Refitting a Helical Minibinder to a DUF2087 Domain

A lone tyrosine stands out among the leucines and charged residues of a helical site on the DUF2087 domain-containing protein from Nocardioides. This site is the target of a 66-residue minibinder. Every structure and binding effect described here is a computational prediction, not a measurement.

Target sequence: MEAERTRRQVRRELTDRLMVEYAGAVPAGQVLAAVVRIDRLLSSYHPSAADRMALCEELVRHRLVERIARTHQPRLARAAS

Starting binder: PDEFQIELIELLFRVLIKKAKGSKEQRKLVRKLKKLFEKAAKSSGFKDALEHIVEKLIKLLKELKQ

Predicted starting complex, target first:
């Protein structure tokens, strides 16, 4: 219970940071959805609390970058290589 | 519950493939793990195999992160 409440606080802080960082590129609602989804995905594995949040941030950042590339230049992203 | 594990594994593979772009050896390892995942998906012990695959993928991701 104490660890769960701390996890929710850390998750909220991560969400707020990413909403600011990706403002103008990804709508805030999409950033929140990605954090919630990936945190839920990681709950099925049960990593340590510290590893979970660090891994969550890395995976969320990767997903947001993929979304930006798909949204802005989906054709050029495939052809630019 | 199985859907969440599969989605996590697929996300991990996409991340690892991108991180391994600069190394043929690392890409080879990621492909081997992908073959193990595909084989495990056909087996009756799929749930236990998924947990091991997730552990290996997370371990590899930490090693590639530097």
């Amino acid at each position: 219970m104490e660890a769960e409440r701390t996890r929710r606080q850390v998750r909220r802080e991560l969400t707020d940071r990413l909403m600011v960082e990706y403002a103008g590129a990804v709508p805030a609602g999409q950033v929140l959805a990605a954090v919630v989804r990936i945190d839920r995905l990681l709950s099925s594995y049960h990593p340590s609390a510290a590893d979970r949040m660090a891994l969550c941030e890395e995976l969320v950042r990767h997903r947001l970058v993929e979304r930006i590339a798909r949204t802005h230049q989906p054709r050029l992203a495939r052809a630019a290589s | 519950p199985d859907e969440f594990q599969i989605e996590l594994i697929e996300l991990l593979f996409r991340v690892l493939i991108k991180k391994a772009k600069g190394s043929k050896e690392q890409r080879k390892l990621v492909r081997k793990l992908k073959k193990l995942f595909e084989k495990a998906a056909k087996s009756s012990g799929f749930k236990d195999a998924l947990e091991h695959i997730v552990e290996k993928l997370i371990k590899l991701l930490k090693e590639l992160k530097q």

The binder's first helix lies across target I38, L41, L42 and L59, with charged residues alongside. Its third helix meets the tyrosine, target Y45, and reaches target D51, L55 and E58. Each step makes replacements in the binder and compares the result with the working design, the best so far.

The first step is F4Y, in helix 1, where the phenylalanine rests against target L41. Predicted binding is improved, and Y4 is kept. The tyrosine retains L41 and also lies against target R40. A ring with a polar tip probably suits this border between a leucine and an arginine.

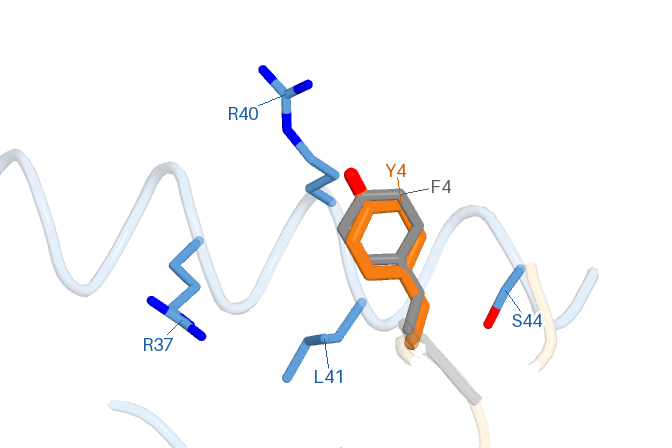
F4Y beside target R37, R40, L41 and S44, with the old side chain gray, the new one orange and target residues blue. The close-ups each come from a single predicted structure, whose polar contacts are dashed; the text goes by what most predictions agree on, which may be fewer bonds.

K19H replaces a helix 1 lysine that forms a salt bridge with target E58. The variant underperforms in silico, so K19 stays. Histidine still hydrogen-bonds to E58, but it is shorter and mostly uncharged, and the lost charge pairing is a likely cost.

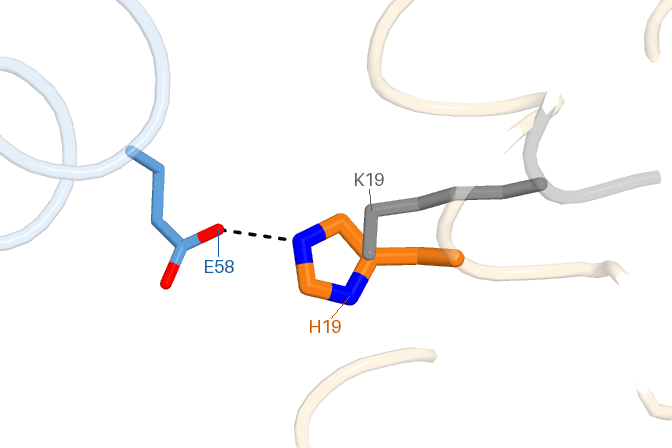
K19H and target E58.

Binder L11 sits mid-interface, against target I38 and L59. With L11A, the design is strongly disfavored by the calculation and is dropped. No reliable bound arrangement emerges. A methyl group presumably cannot fill the space that leucine occupies between these nonpolar residues.

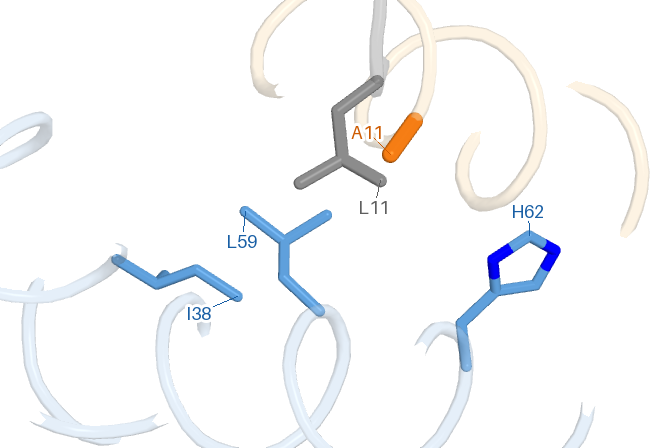
L11A with target I38, L59 and H62.

Next comes R14E+V54L. Binder R14 pairs with target E66 but lies near the like charge of target R63, while V54, in helix 3, touches target Y45. The pair outperforms the working design in silico and is carried forward. E14 contacts and hydrogen-bonds to target H62, binder K18 takes over the bridge to E66, and L54 stays against Y45. Relief of repulsion and a larger partner for the tyrosine are both plausible, but their shares cannot be separated.

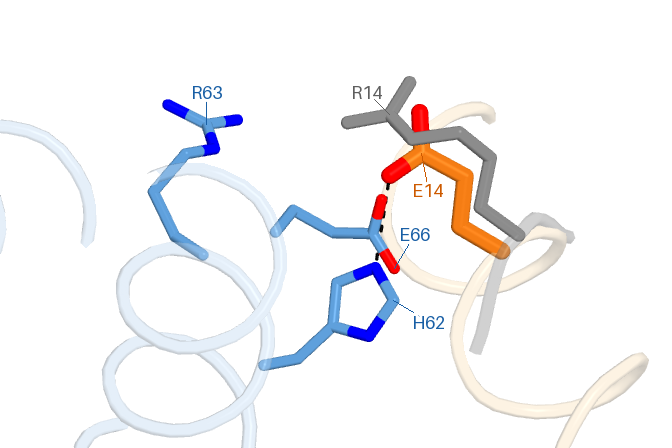
R14E near target H62, R63 and E66.

L11M puts a flexible, unbranched side chain in place of the leucine touching target I38 and L59. This is expected to hurt binding, and leucine is retained. Methionine reaches the same partners, but binder L8 loses target L41. Nonpolar character alone seems insufficient here; shape probably matters too.

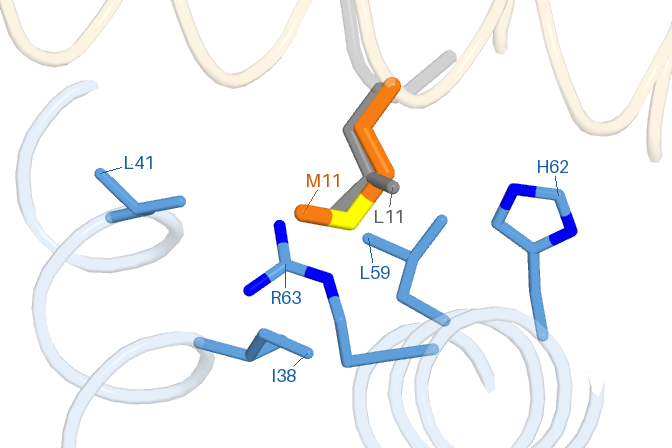
L11M among target I38, L41, L59, H62 and R63.

In helix 3, K62E reverses the charge of a lysine bridged to target D51. Predicted binding is reduced, so the lysine remains. The glutamate lies close to D51, and an attraction has most likely become a repulsion.

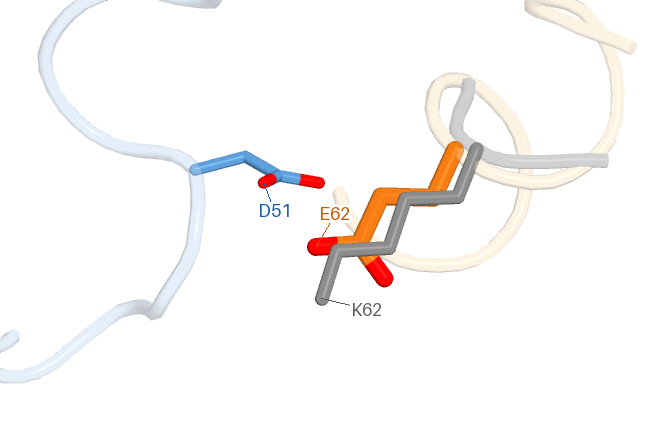
K62E facing target D51.

L12I swaps the binder leucine that leans on target L59 for its isomer. The calculation shows little preference, and L12 stays. Isoleucine only grazes L59, which suggests that this contact tolerates some loosening.

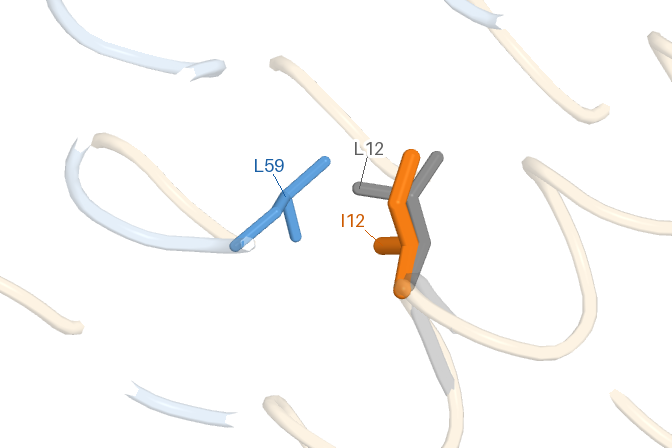
L12I next to target L59.

Near the end of helix 3, K65M replaces another lysine that now bridges to target E58. The calculation favors the methionine, and it joins the working design. M65 lies against target A54 and E58, while binder K19, L61 and K62 gain close contact with target E58, L55 and D51, respectively. With K19 also available to pair with E58, a snugger fit may be worth more than the extra charge.

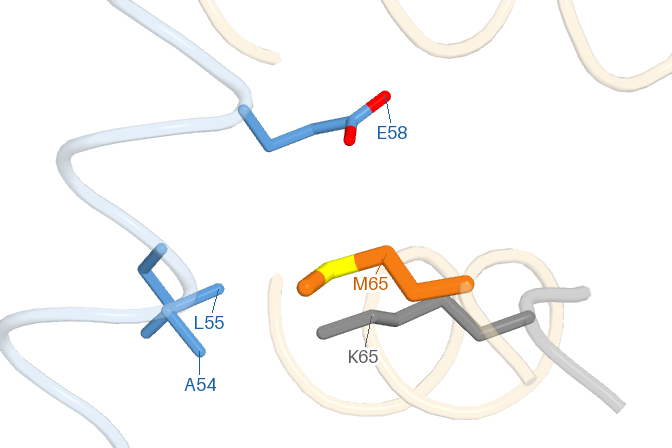
K65M with target A54, L55 and E58.

The following step is E7K+E14Q+K18E+I58L. Binder E7 bridges to target R37 and touches L41. Binder E14 and K18 both contact target H62, with E14 hydrogen-bonded to it but near the like charge of target E66. Binder I58 meets target Y45 and L55. Predicted binding is sharply reduced, and the set is discarded. K7 finds no stable partner, Q14 loses the hydrogen bond, E18 only brushes H62, and L58 keeps Y45 but not L55. The charge reversals are natural suspects, though no replacement is tested alone.

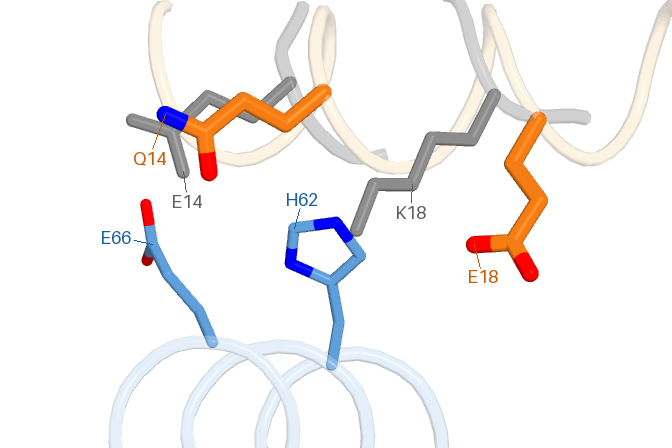
E14Q+K18E near target H62 and E66.

I17Q+K62I alters a binder residue with no lasting target contact, along with the lysine paired with target D51. Predicted binding is essentially unchanged, and neither is adopted. Q17 still has no partner, while I62 rests against target D51 and L55. Nonpolar contact may offset the lost salt bridge, so avoiding a negative charge at binder position 62 may matter more than keeping a positive one.

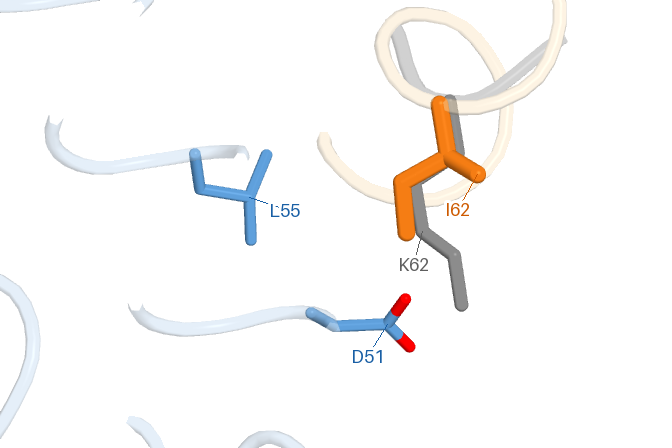
K62I beside target D51 and L55.

L11F+L61I changes the binder leucine between target I38 and L59 and a helix 3 leucine touching target L55. The variant underperforms badly in silico and is set aside. F11 keeps its partners and adds target H62, and I61 still meets L55, so the contacts do not explain the loss. A poorly fitting ring would agree with the sensitivity of position 11, but L61I may contribute.

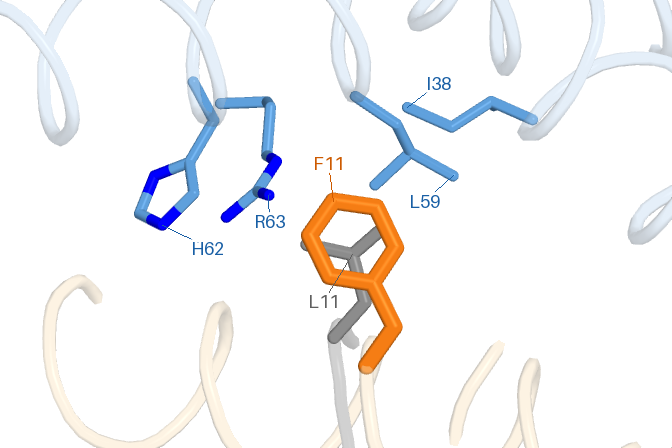
L11F among target I38, L59, H62 and R63.

E55S shortens a binder glutamate that by now only skims target Y45. The replacement is expected neither to help nor to hurt, and E55 stays. Serine is just as marginal a neighbor of the ring, so little seems to depend on this side chain.

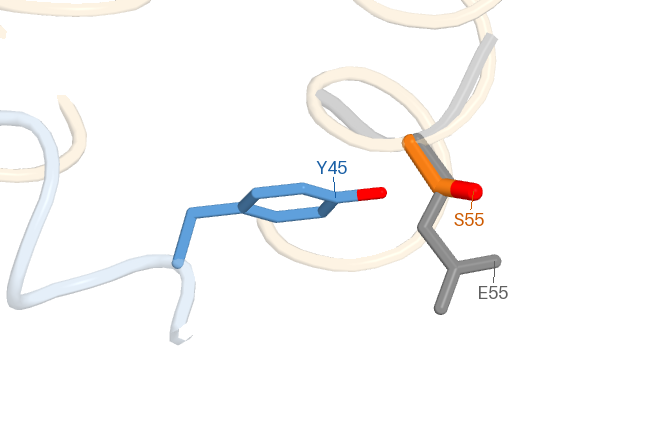
E55S near target Y45.

The same replacement returns in I9A+E51R+E55S+K59N. Apart from the glancing contact of binder E55 with target Y45, none of the old residues steadily touches the target. This combination is favored by the calculation and becomes the working design. R51 lies along Y45 and hydrogen-bonds to its backbone, and binder Y4 and Q5 now meet target S44. A9 and N59 stay out of contact, and S55 remains peripheral. The long arginine, able both to cover a ring and to donate a hydrogen bond, is a plausible contributor, but the gain belongs to the set.

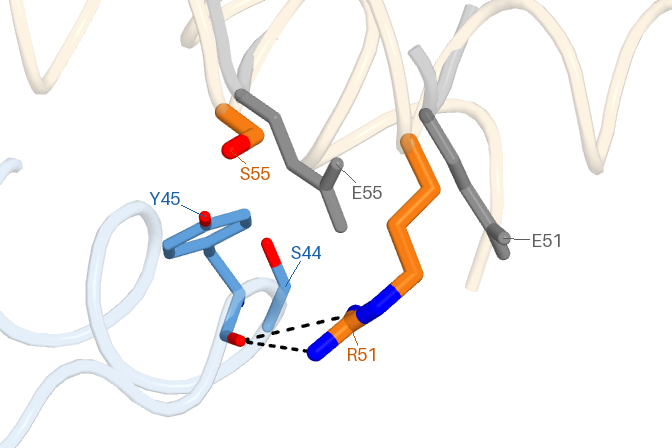
E51R+E55S with target S44 and Y45.

L11D introduces a charge where binder leucine meets target I38 and L59. Predicted binding falls steeply, and L11 is kept. The aspartate leaves both partners, instead touching target H62 and bridging to target R63, while binder Y4 and Q5 lose hydrogen bonds to target R40 and S44. A new salt bridge apparently cannot repay the loss of nonpolar contact at the center.

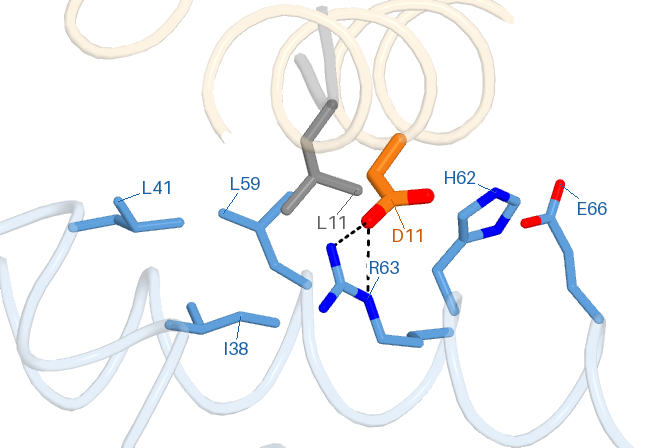
L11D among target I38, L41, L59, H62, R63 and E66.

S55A removes the hydroxyl from the binder serine at the fringe of target Y45. The variant performs about equally in silico, so serine stays. Alanine also just grazes the ring. Glutamate, serine and alanine thus appear interchangeable here.

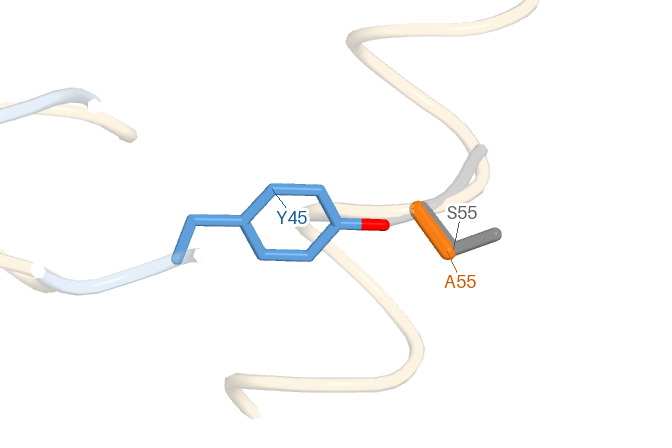
S55A beside target Y45.

L8Q+V15E+R51I+M65Y involves both contacting helices. Binder L8 touches target L41 and L42, V15 touches target L59 and H62, R51 holds target Y45, and M65 covers target A54 and E58. The calculation strongly disfavors the combination, and it is not kept. No trustworthy complex is predicted, so new contacts cannot be read. Polar groups at positions 8 and 15 may spoil the nonpolar face of helix 1, although the helix 3 replacements could also be responsible.

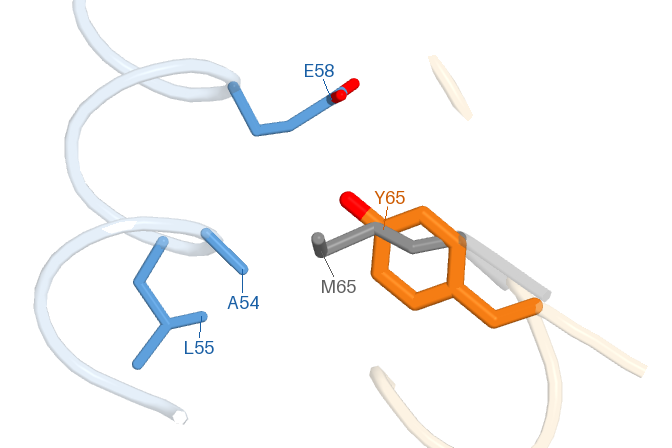
M65Y near target A54, L55 and E58, with the variant laid onto the earlier design's pose.

L8Y enlarges the binder residue nestled against target L41 and L42. It is expected to hurt binding greatly, and L8 remains. The tyrosine keeps both leucines, reaches target Y45 and hydrogen-bonds to target H46. However, binder Y4 loses its hydrogen bond to target R40, and Y4 and Q5 lose their hold on target S44. The bulky ring probably shifts the start of helix 1, showing that added contacts need not mean a better fit.

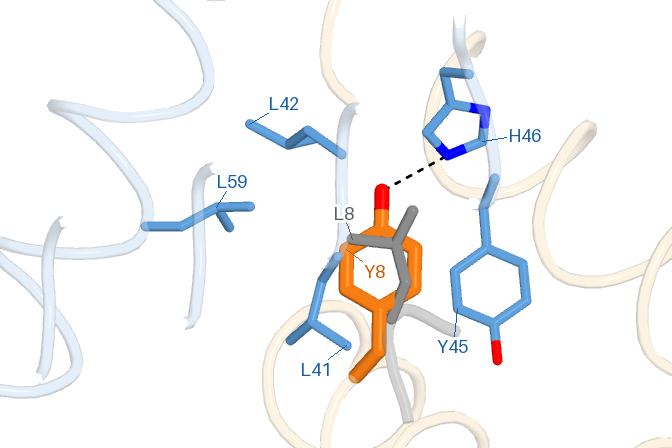
L8Y among target L41, L42, Y45, H46 and L59.

In Y4D+K19H, the old tyrosine touches target R40, L41 and S44 and hydrogen-bonds to R40, while the old lysine bridges to target E58. Predicted binding is reduced, and both original residues stay. D4 touches only L41, forming no bridge to the nearby arginines, and H19 again offers E58 just a hydrogen bond. Because K19H was disfavored alone earlier, the cost of Y4D itself is uncertain.

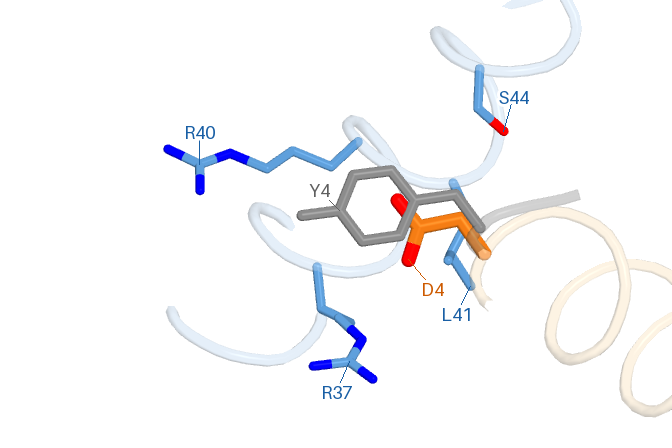
Y4D near target R37, R40, L41 and S44.

The best design overall carries F4Y+I9A+R14E+E51R+V54L+E55S+K59N+K65M. It far outperforms the starting binder in silico, and its interface is predicted with confidence.

Final binder: PDEYQIELAELLFEVLIKKAKGSKEQRKLVRKLKKLFEKAAKSSGFKDALRHILSKLINLLKELMQ

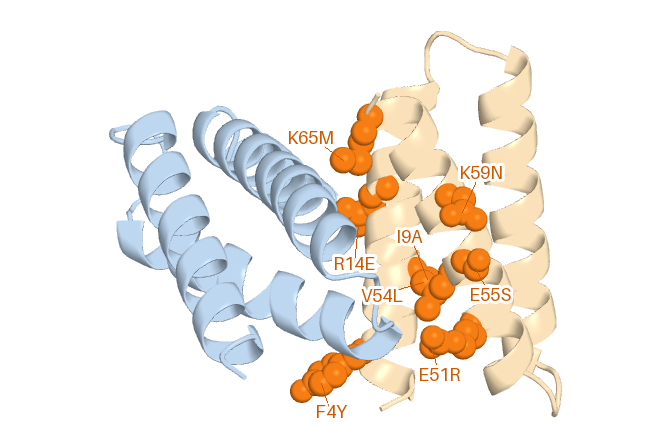
The final complex, with the target pale blue, the binder pale orange and side chains that differ from the start as orange spheres.

On this target, the predictions favor a closely fitted nonpolar center on helix 1. Binder position 11 prefers leucine against target I38 and L59, and position 8 prefers leucine to tyrosine against target L41 and L42. V15 and a leucine or isoleucine at position 12 complete that face. Smaller, charged or more flexible residues at position 11, and aromatic bulk at position 8, are best avoided.

Around this center, the calculations favor tyrosine at binder position 4 beside target R40, lysine at 19 for target E58, and methionine at 65 over target A54. Binder position 62, facing target D51, accepts lysine and apparently isoleucine, but disfavors glutamate. With evidence only from combined replacements, the predictions also favor binder E7 opposite target R37, E14 and K18 near target H62 and E66, and R51, L54 and I58 around target Y45. Binder position 55 has room to vary.